The binder covers a patch of a cyanobacterial sulfotransferase formed by two helical stretches and their adjoining loops, where aliphatic side chains lie among charged, mostly acidic ones.

Target sequence: MVNILERIQNRIQKTSKQFQRPSTLKIFGIGTLKTGTTTLGAALEKLGFNHTHEDREYLLSLVREDNLEKVYQWVDQYDSFEDWPWPLIYKELAVTYPKSRFILTTRENEEKWLRSMVKHSEKFGPTKGREMFFGHGAPQGNEVAYVDRYLQHNQEVRDYFKDQPDRLLEVCWEQGDDWEKLCSFLGLPLIEEEFPKVNTASNRINK

The starting design, a 78-residue minibinder: HDDDDDDLDDDDIERRARRILASANRRRADDDDGDGGDFNIDDEDDFRDFLRFLRDNGYSSEDIIIAVIYYRRRKAQQ

Predicted structure:
Amino acid sequence: MVNILERIQNRIQKTSKQFQRPSTLKIFGIGTLKTGTTTLGAALEKLGFNHTHEDREYLLSLVREDNLEKVYQWVDQYDSFEDWPWPLIYKELAVTYPKSRFILTTRENEEKWLRSMVKHSEKFGPTKGREMFFGHGAPQGNEVAYVDRYLQHNQEVRDYFKDQPDRLLEVCWEQGDDWEKLCSFLGLPLIEEEFPKVNTASNRINK
Amino acid sequence: HDDDDDDLDDDDIERRARRILASANRRRADDDDGDGGDFNIDDEDDFRDFLRFLRDNGYSSEDIIIAVIYYRRRKAQQ
Repeated sequence: MVNILERIQNRIQKTSKQFQRPSTLKIFGIGTLKTGTTTLGAALEKLGFNHTHEDREYLLSLVREDNLEKVYQWVDQYDSFEDWPWPLIYKELAVTYPKSRFILTTRENEEKWLRSMVKHSEKFGPTKGREMFFGHGAPQGNEVAYVDRYLQHNQEVRDYFKDQPDRLLEVCWEQGDDWEKLCSFLGLPLIEEEFPKVNTASNRINK
Repeated sequence: HDDDDDDLDDDDIERRARRILASANRRRADDDDGDGGDFNIDDEDDFRDFLRFLRDNGYSSEDIIIAVIYYRRRKAQQ
């Protein structure tokens, strides 16, 4: 009897946690790779969000199949997200989660981005996420398409949220953006911890 | 910065791109009878041929990145 009630209570408590916190605020990192998405994830975890960066290949497969309902079932379990597949579906996320906020991470310029991207792909090889987003699994032989898509994505995001400015934060960590900008956007007090600095070329999971 | 120590000092993209183009034009002329045309990097198809020439003739990833950035910035200035 106690075991049955305990199991029921655990299911209720898990469901209540999900609806009390993540259903009211979702935070999507929608920058491409090589823009400091791992830094964003580390920062959001330090702020206490239930952040996920798991199962990226599964989620990419769901997006490819246009099975967004299963993506939303995944999203309902967490507070914040980064990297794949969120840049692919930010418009659908904005409609489905009307209180969600989005963080566009960028590099200082497209040269620094392309240089990092080429170096990253030499180390990790082609990926499904790159194929879906850039049209090519690797930048070698496709550098113009990669740069064009990177710049196009960033501009499309800015255009989409121009009438919803409280929903989008654009950051460039290498230009000195840190806790002050991030916490202000999220309506949170500054924290006294060092801002995370994660080397994205050596620390990123291949996606 | 956020990923590695290989960031190029970025003050001379145009100068480096012009050197790469001049080098490629000279090598192309050496493979022809000397009256061959220069690469016209303002033409999209000719720029694609230029990048292919760089790959096929042992130019580095760095040279290719410089050429691509120069092309993109030139187009943006129109």

At the outset, Ile65 and Val68 of binder helix 3 rest against target Leu114 and its neighbours, flanked by salt bridges, while helix 2 reaches target Glu143. All structures and mutational effects here are computed predictions, not measurements. Each mutant is made from, and compared with, the best design so far, called the template.

The first mutant is H1S+R72F. Binder His1 grazes target Glu174, while Arg72, on helix 3, lies against target Val147 and pairs with Asp148. Predicted binding is improved, and the mutant becomes the template. Ser1 has no lasting contact, Phe72 covers target Val144, Val147 and Asp148, and binder Arg73 gains a salt bridge to target Glu111. An aromatic ring over the valines plausibly repays the lost ion pair, although neither mutation is tested alone.

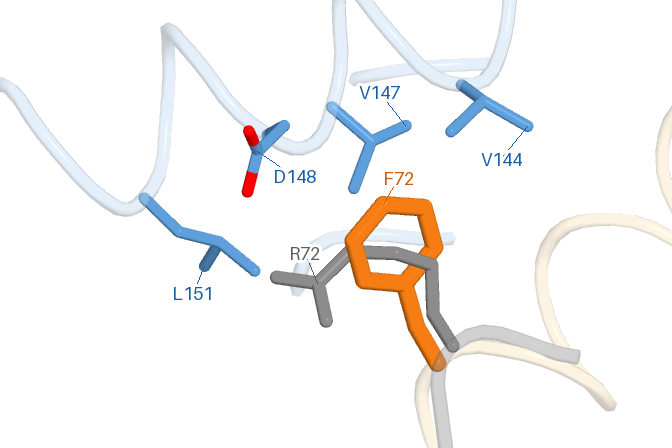
R72F, with the old side chain in gray, the new one in orange, and target Val144, Val147, Asp148 and Leu151 in blue. Only one of the repeated predictions is pictured each time, with dashes for its possible hydrogen bonds; a bond that most other predictions lack is treated as absent in the text.

D6E+L51N+R55L alters a binder loop and helix 2. Asp6 brushes target Glu111 and Arg115, Leu51 just reaches target Val144, and Arg55 meets target Gly141 and pairs with Glu143. The combination is predicted to be severely damaging and is discarded. The mutant cannot be placed reliably on the target, so contacts cannot show which mutation is responsible.

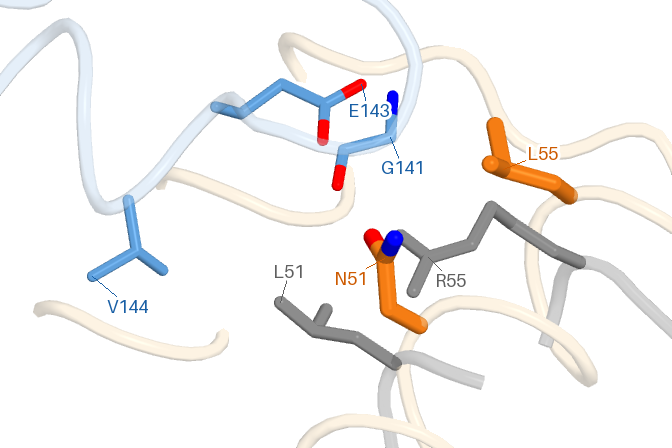
R55L and L51N laid onto the template's pose, beside target Gly141, Glu143 and Val144.

F50M+L51N+D56R falls entirely within helix 2, where Leu51 skims target Val144 and neither Phe50 nor Asp56 keeps a hold on the target. The set is predicted to be advantageous and is carried forward. Asn51 now hydrogen-bonds to target Glu143 and to the backbone of Glu143 and Val144, while Met50 and Arg56 stay off the interface. Binder Arg48 settles onto target Val144 and Ala145, though binder Arg55 loses its salt bridge and binder Glu44 nears the like-charged target Asp148. An amide satisfying exposed backbone is the likeliest source of the gain, but the accompanying mutations may contribute.

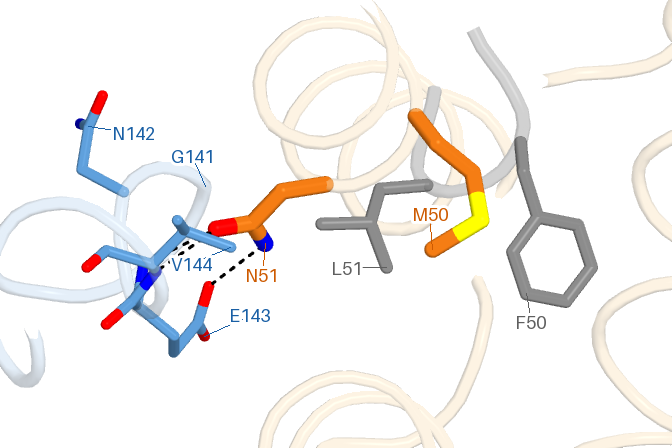
L51N and F50M, with the target segment from Gly141 to Val144.

D7T replaces a loop aspartate that leans on target Lys112 and sits near the negative charge of Glu111. Predicted binding is essentially unchanged, and the template stands. Thr7 only grazes target Asn109, Glu111 and Lys112, so any relief from repulsion may be offset by looser contact.

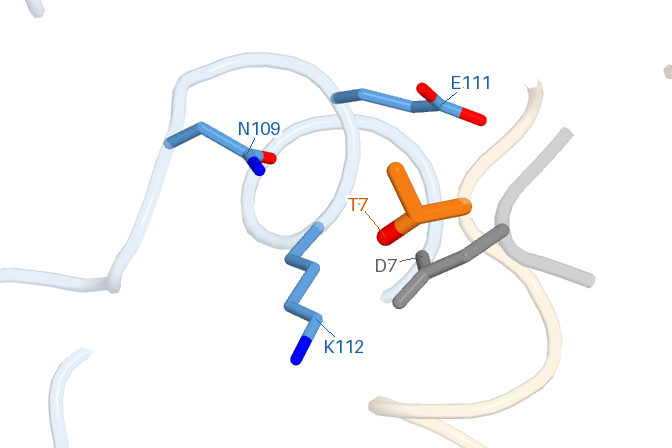
D7T beside target Asn109, Glu111 and Lys112.

In D6E+N51D+R55K, the binder residues replaced are Asp6, in glancing contact with target Glu111 and Arg115; Asn51, bonded to target Glu143 and Val144; and Arg55, resting on target Gln140 and Gly141. Predicted binding is sharply reduced, and the mutant is dropped. No dependable complex emerges. Asp51 would lose the amide's hydrogen-bond donor and put a negative charge beside target Glu143, a plausible cause, but D6E has now appeared in two heavy losses and is also suspect.

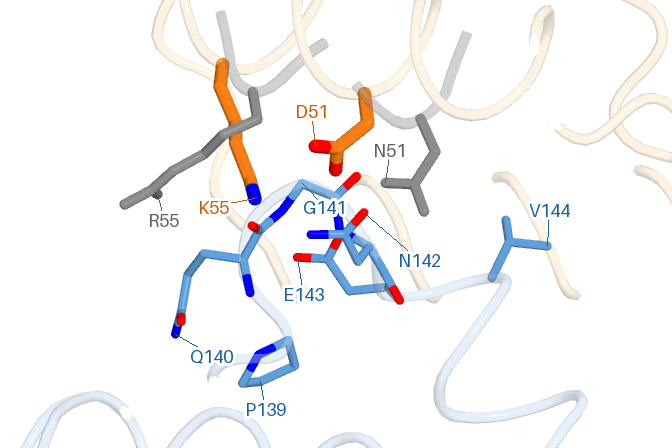
N51D and R55K laid onto the template's pose, along target Pro139 to Val144.

R55L is next made alone, at the helix 2 arginine lying over target Gln140 and Gly141. Predicted binding is improved, and Leu55 joins the template. It touches the same two loop residues. With the salt bridge already gone, a compact nonpolar side chain probably covers them at less cost than a flexible, charged one. The template now holds both L51N and R55L, which suggests that their earlier failure came from D6E or from the different sequence background.

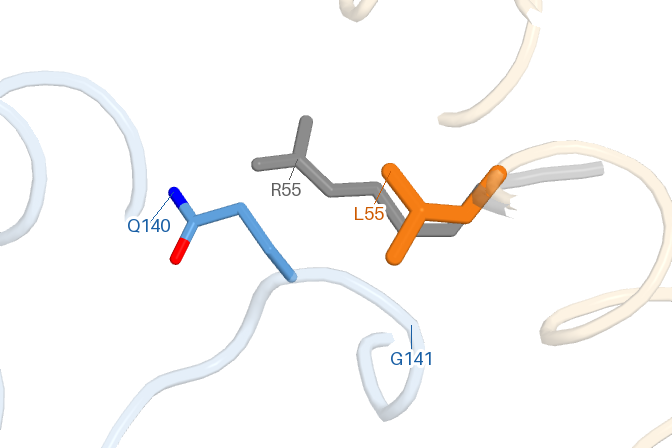
R55L next to target Gln140 and Gly141.

F53S changes a helix 2 phenylalanine that has no persistent contact with the target. The mutation is predicted to be highly damaging, and Phe53 is retained. The mutant has no trustworthy bound arrangement. Interface contacts do not explain this; the ring may instead support the binder's own fold.

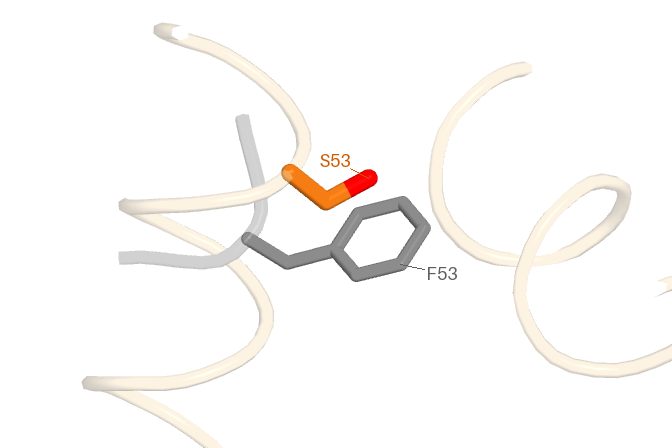
F53S laid onto the template's pose, with no target residue near enough to draw.

A17G+E62D combines a change at Ala17, off the interface in helix 1, with one at Glu62, the helix 3 partner of target Arg115. The pair is predicted to be tolerated but brings no gain and is not adopted. Asp62 keeps the salt bridge, Gly17 remains out of contact, and binder Arg52 picks up target Gly141. Charge seems to matter more than reach at position 62.

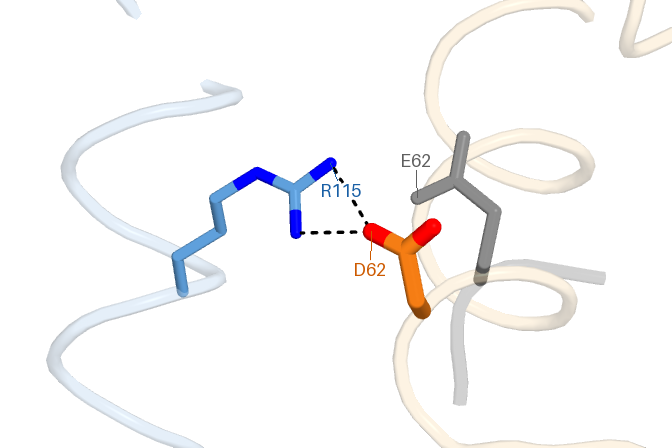
E62D with target Arg115.

Y71E replaces the helix 3 tyrosine that lies against target Val144. Predicted binding is greatly reduced, so Tyr71 stays. The mutant's position on the target is uncertain, but the likely penalty is the exchange of an aromatic cover for a carboxylate, beside a valine on an already acidic surface.

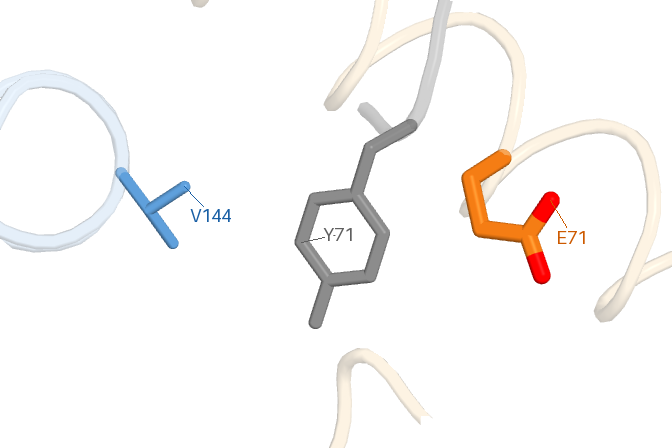
Y71E laid onto the template's pose, near target Val144.

D7T+D45E changes two aspartates, in the loop and helix 2 respectively, neither of which consistently touches the target in this template. It leaves predicted binding about unchanged and is set aside. Thr7 rests on target Glu111 and Lys112, while Glu45 finds no partner. The added loop contact apparently counts for little.

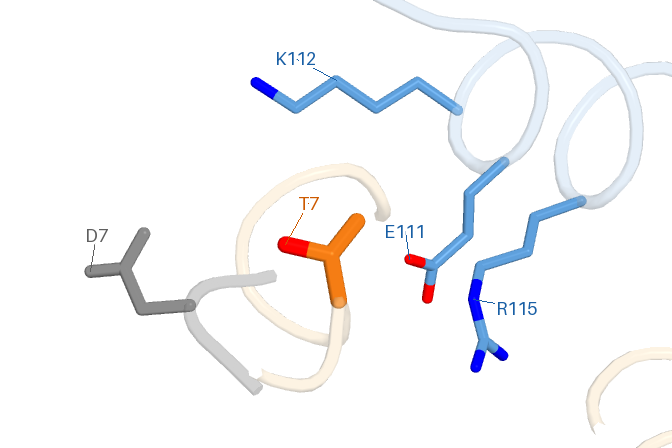
D7T, with the template laid onto the mutant's pose, beside target Glu111, Lys112 and Arg115.

F47V shrinks a helix 2 side chain that abuts target Val144. This is predicted to be advantageous, and the mutant becomes the template. Val47 touches the same residue, so the contacts offer no clear explanation. A smaller group may fit more easily among the other binder side chains gathered around that valine.

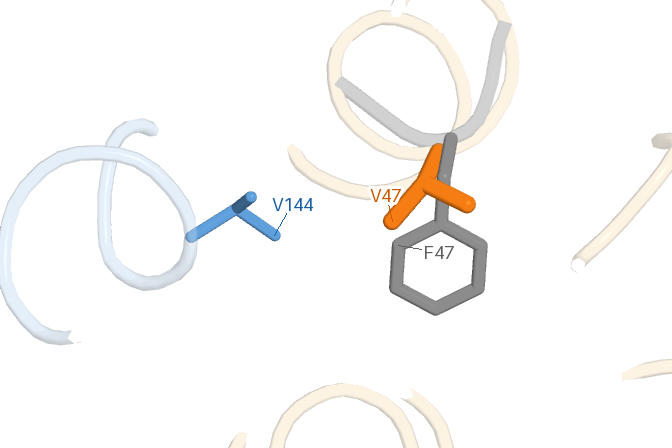
F47V against target Val144.

R48K+I66Y+R73H spans both contacting helices. Binder Arg48 lies across target Val144 and Ala145 and pairs with Asp148, Ile66 brushes target Arg115, and Arg73 bridges target Glu110 and Glu111. Together the mutations are predicted to be strongly damaging, and none is kept. No reliable binding mode is found. Shorter, mostly neutral histidine could forfeit the salt bridges, lysine lacks arginine's broad guanidinium group, and tyrosine might crowd the interface, but these effects cannot be separated.

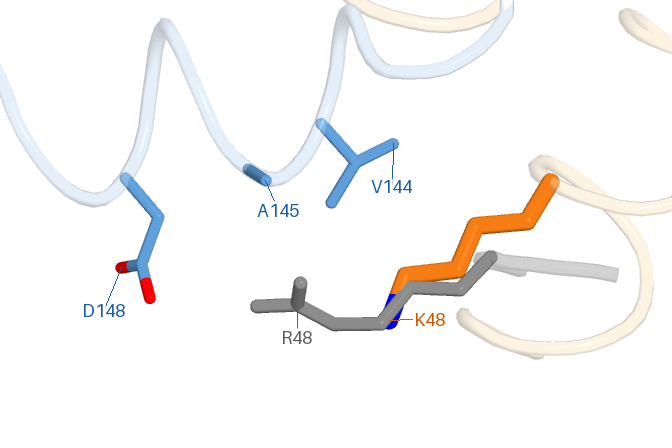
R48K with target Val144, Ala145 and Asp148.

D7T is tried on the current template, where Asp7 hydrogen-bonds to target Asn109 and lies against Glu111 and Lys112. The mutation is predicted to be tolerated, without benefit, and Asp7 remains. Thr7 still meets target Glu111 and Lys112, but both the hydrogen bond and the charge repulsion disappear, perhaps cancelling each other.

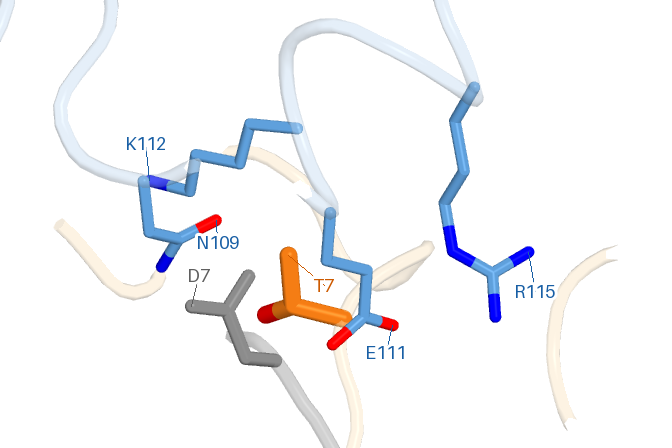
D7T among target Asn109, Glu111, Lys112 and Arg115.

V47W enlarges the helix 2 valine that sits against target Val144. Predicted binding is reduced, and the template keeps Val47. Despite its size, Trp47 hardly reaches that residue, and binder Asp7 loses its contact with target Lys112. Since valine outperforms both phenylalanine and tryptophan, the site appears to have little room for an aromatic ring.

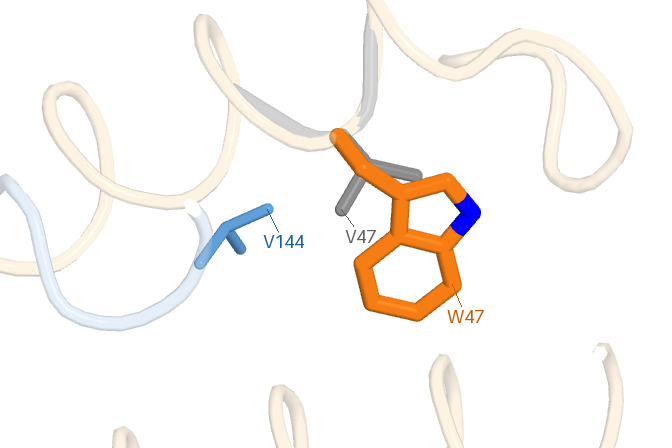
V47W beside target Val144.

D7V puts a nonpolar residue in place of the loop aspartate, which contacts target Asn109, Glu111 and Lys112. Predicted binding is effectively unchanged, and so the template is retained. Like threonine, Val7 touches target Glu111 and Lys112 without the hydrogen bond, suggesting that this position contributes little.

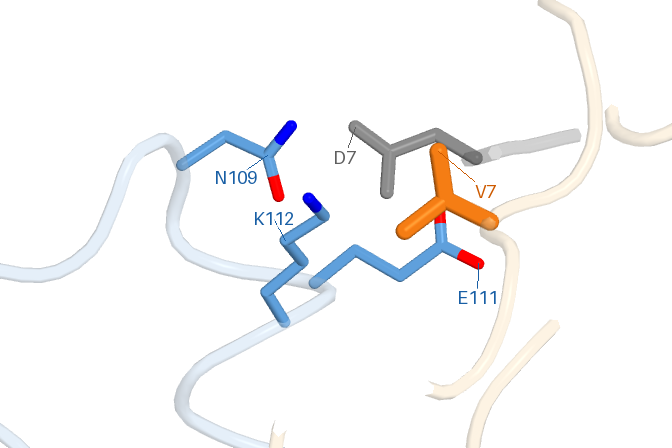
D7V with target Asn109, Glu111 and Lys112.

The best design overall carries H1S+F47V+F50M+L51N+R55L+D56R+R72F. Its predicted binding is greatly improved over the starting design, and its interface is modelled with confidence.

Final sequence: SDDDDDDLDDDDIERRARRILASANRRRADDDDGDGGDFNIDDEDDVRDMNRFLLRNGYSSEDIIIAVIYYFRRKAQQ

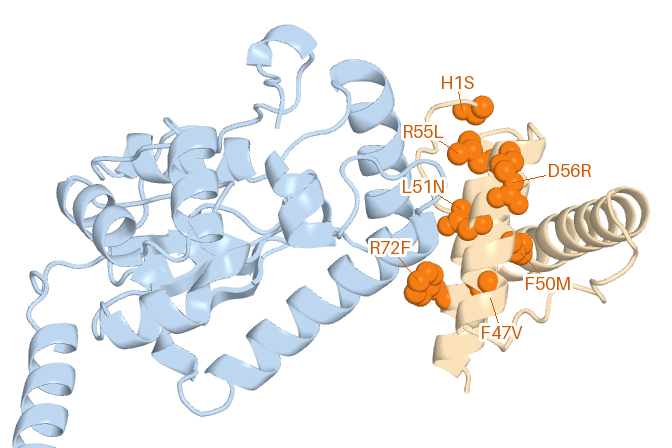
The whole final complex, with the target in pale blue, the binder in pale orange and the side chains that differ from the start as orange spheres.

The predictions favor a binder that surrounds target Val144 with well-fitted, largely nonpolar side chains: a small one at binder position 47, Val68, and aromatic rings at 71 and 72, the latter extending to target Val147 and Leu151. Binder Ile65 and Ile69, never varied, continue this surface over target Leu114. On helix 2, the favored design offers a neutral amide at 51 to the backbone of target Glu143 and Val144, and a leucine at 55 to target Gln140 and Gly141. Support for Asn51 and Phe72 comes only from combined mutations.

Around the rim, the modelled interface pairs opposite charges: binder Arg48 and Lys75 with target Asp148, binder Arg73 with target Glu110 and Glu111, and either acid at binder position 62 with target Arg115. Loop position 7 is permissive. The predictions argue against bulk at 47, a carboxylate at 71 and replacing Phe53 with serine, even though it lies off the interface. Less certainly, they disfavor D6E, an acid at 51, and changing binder Arg48, Ile66 and Arg73 together.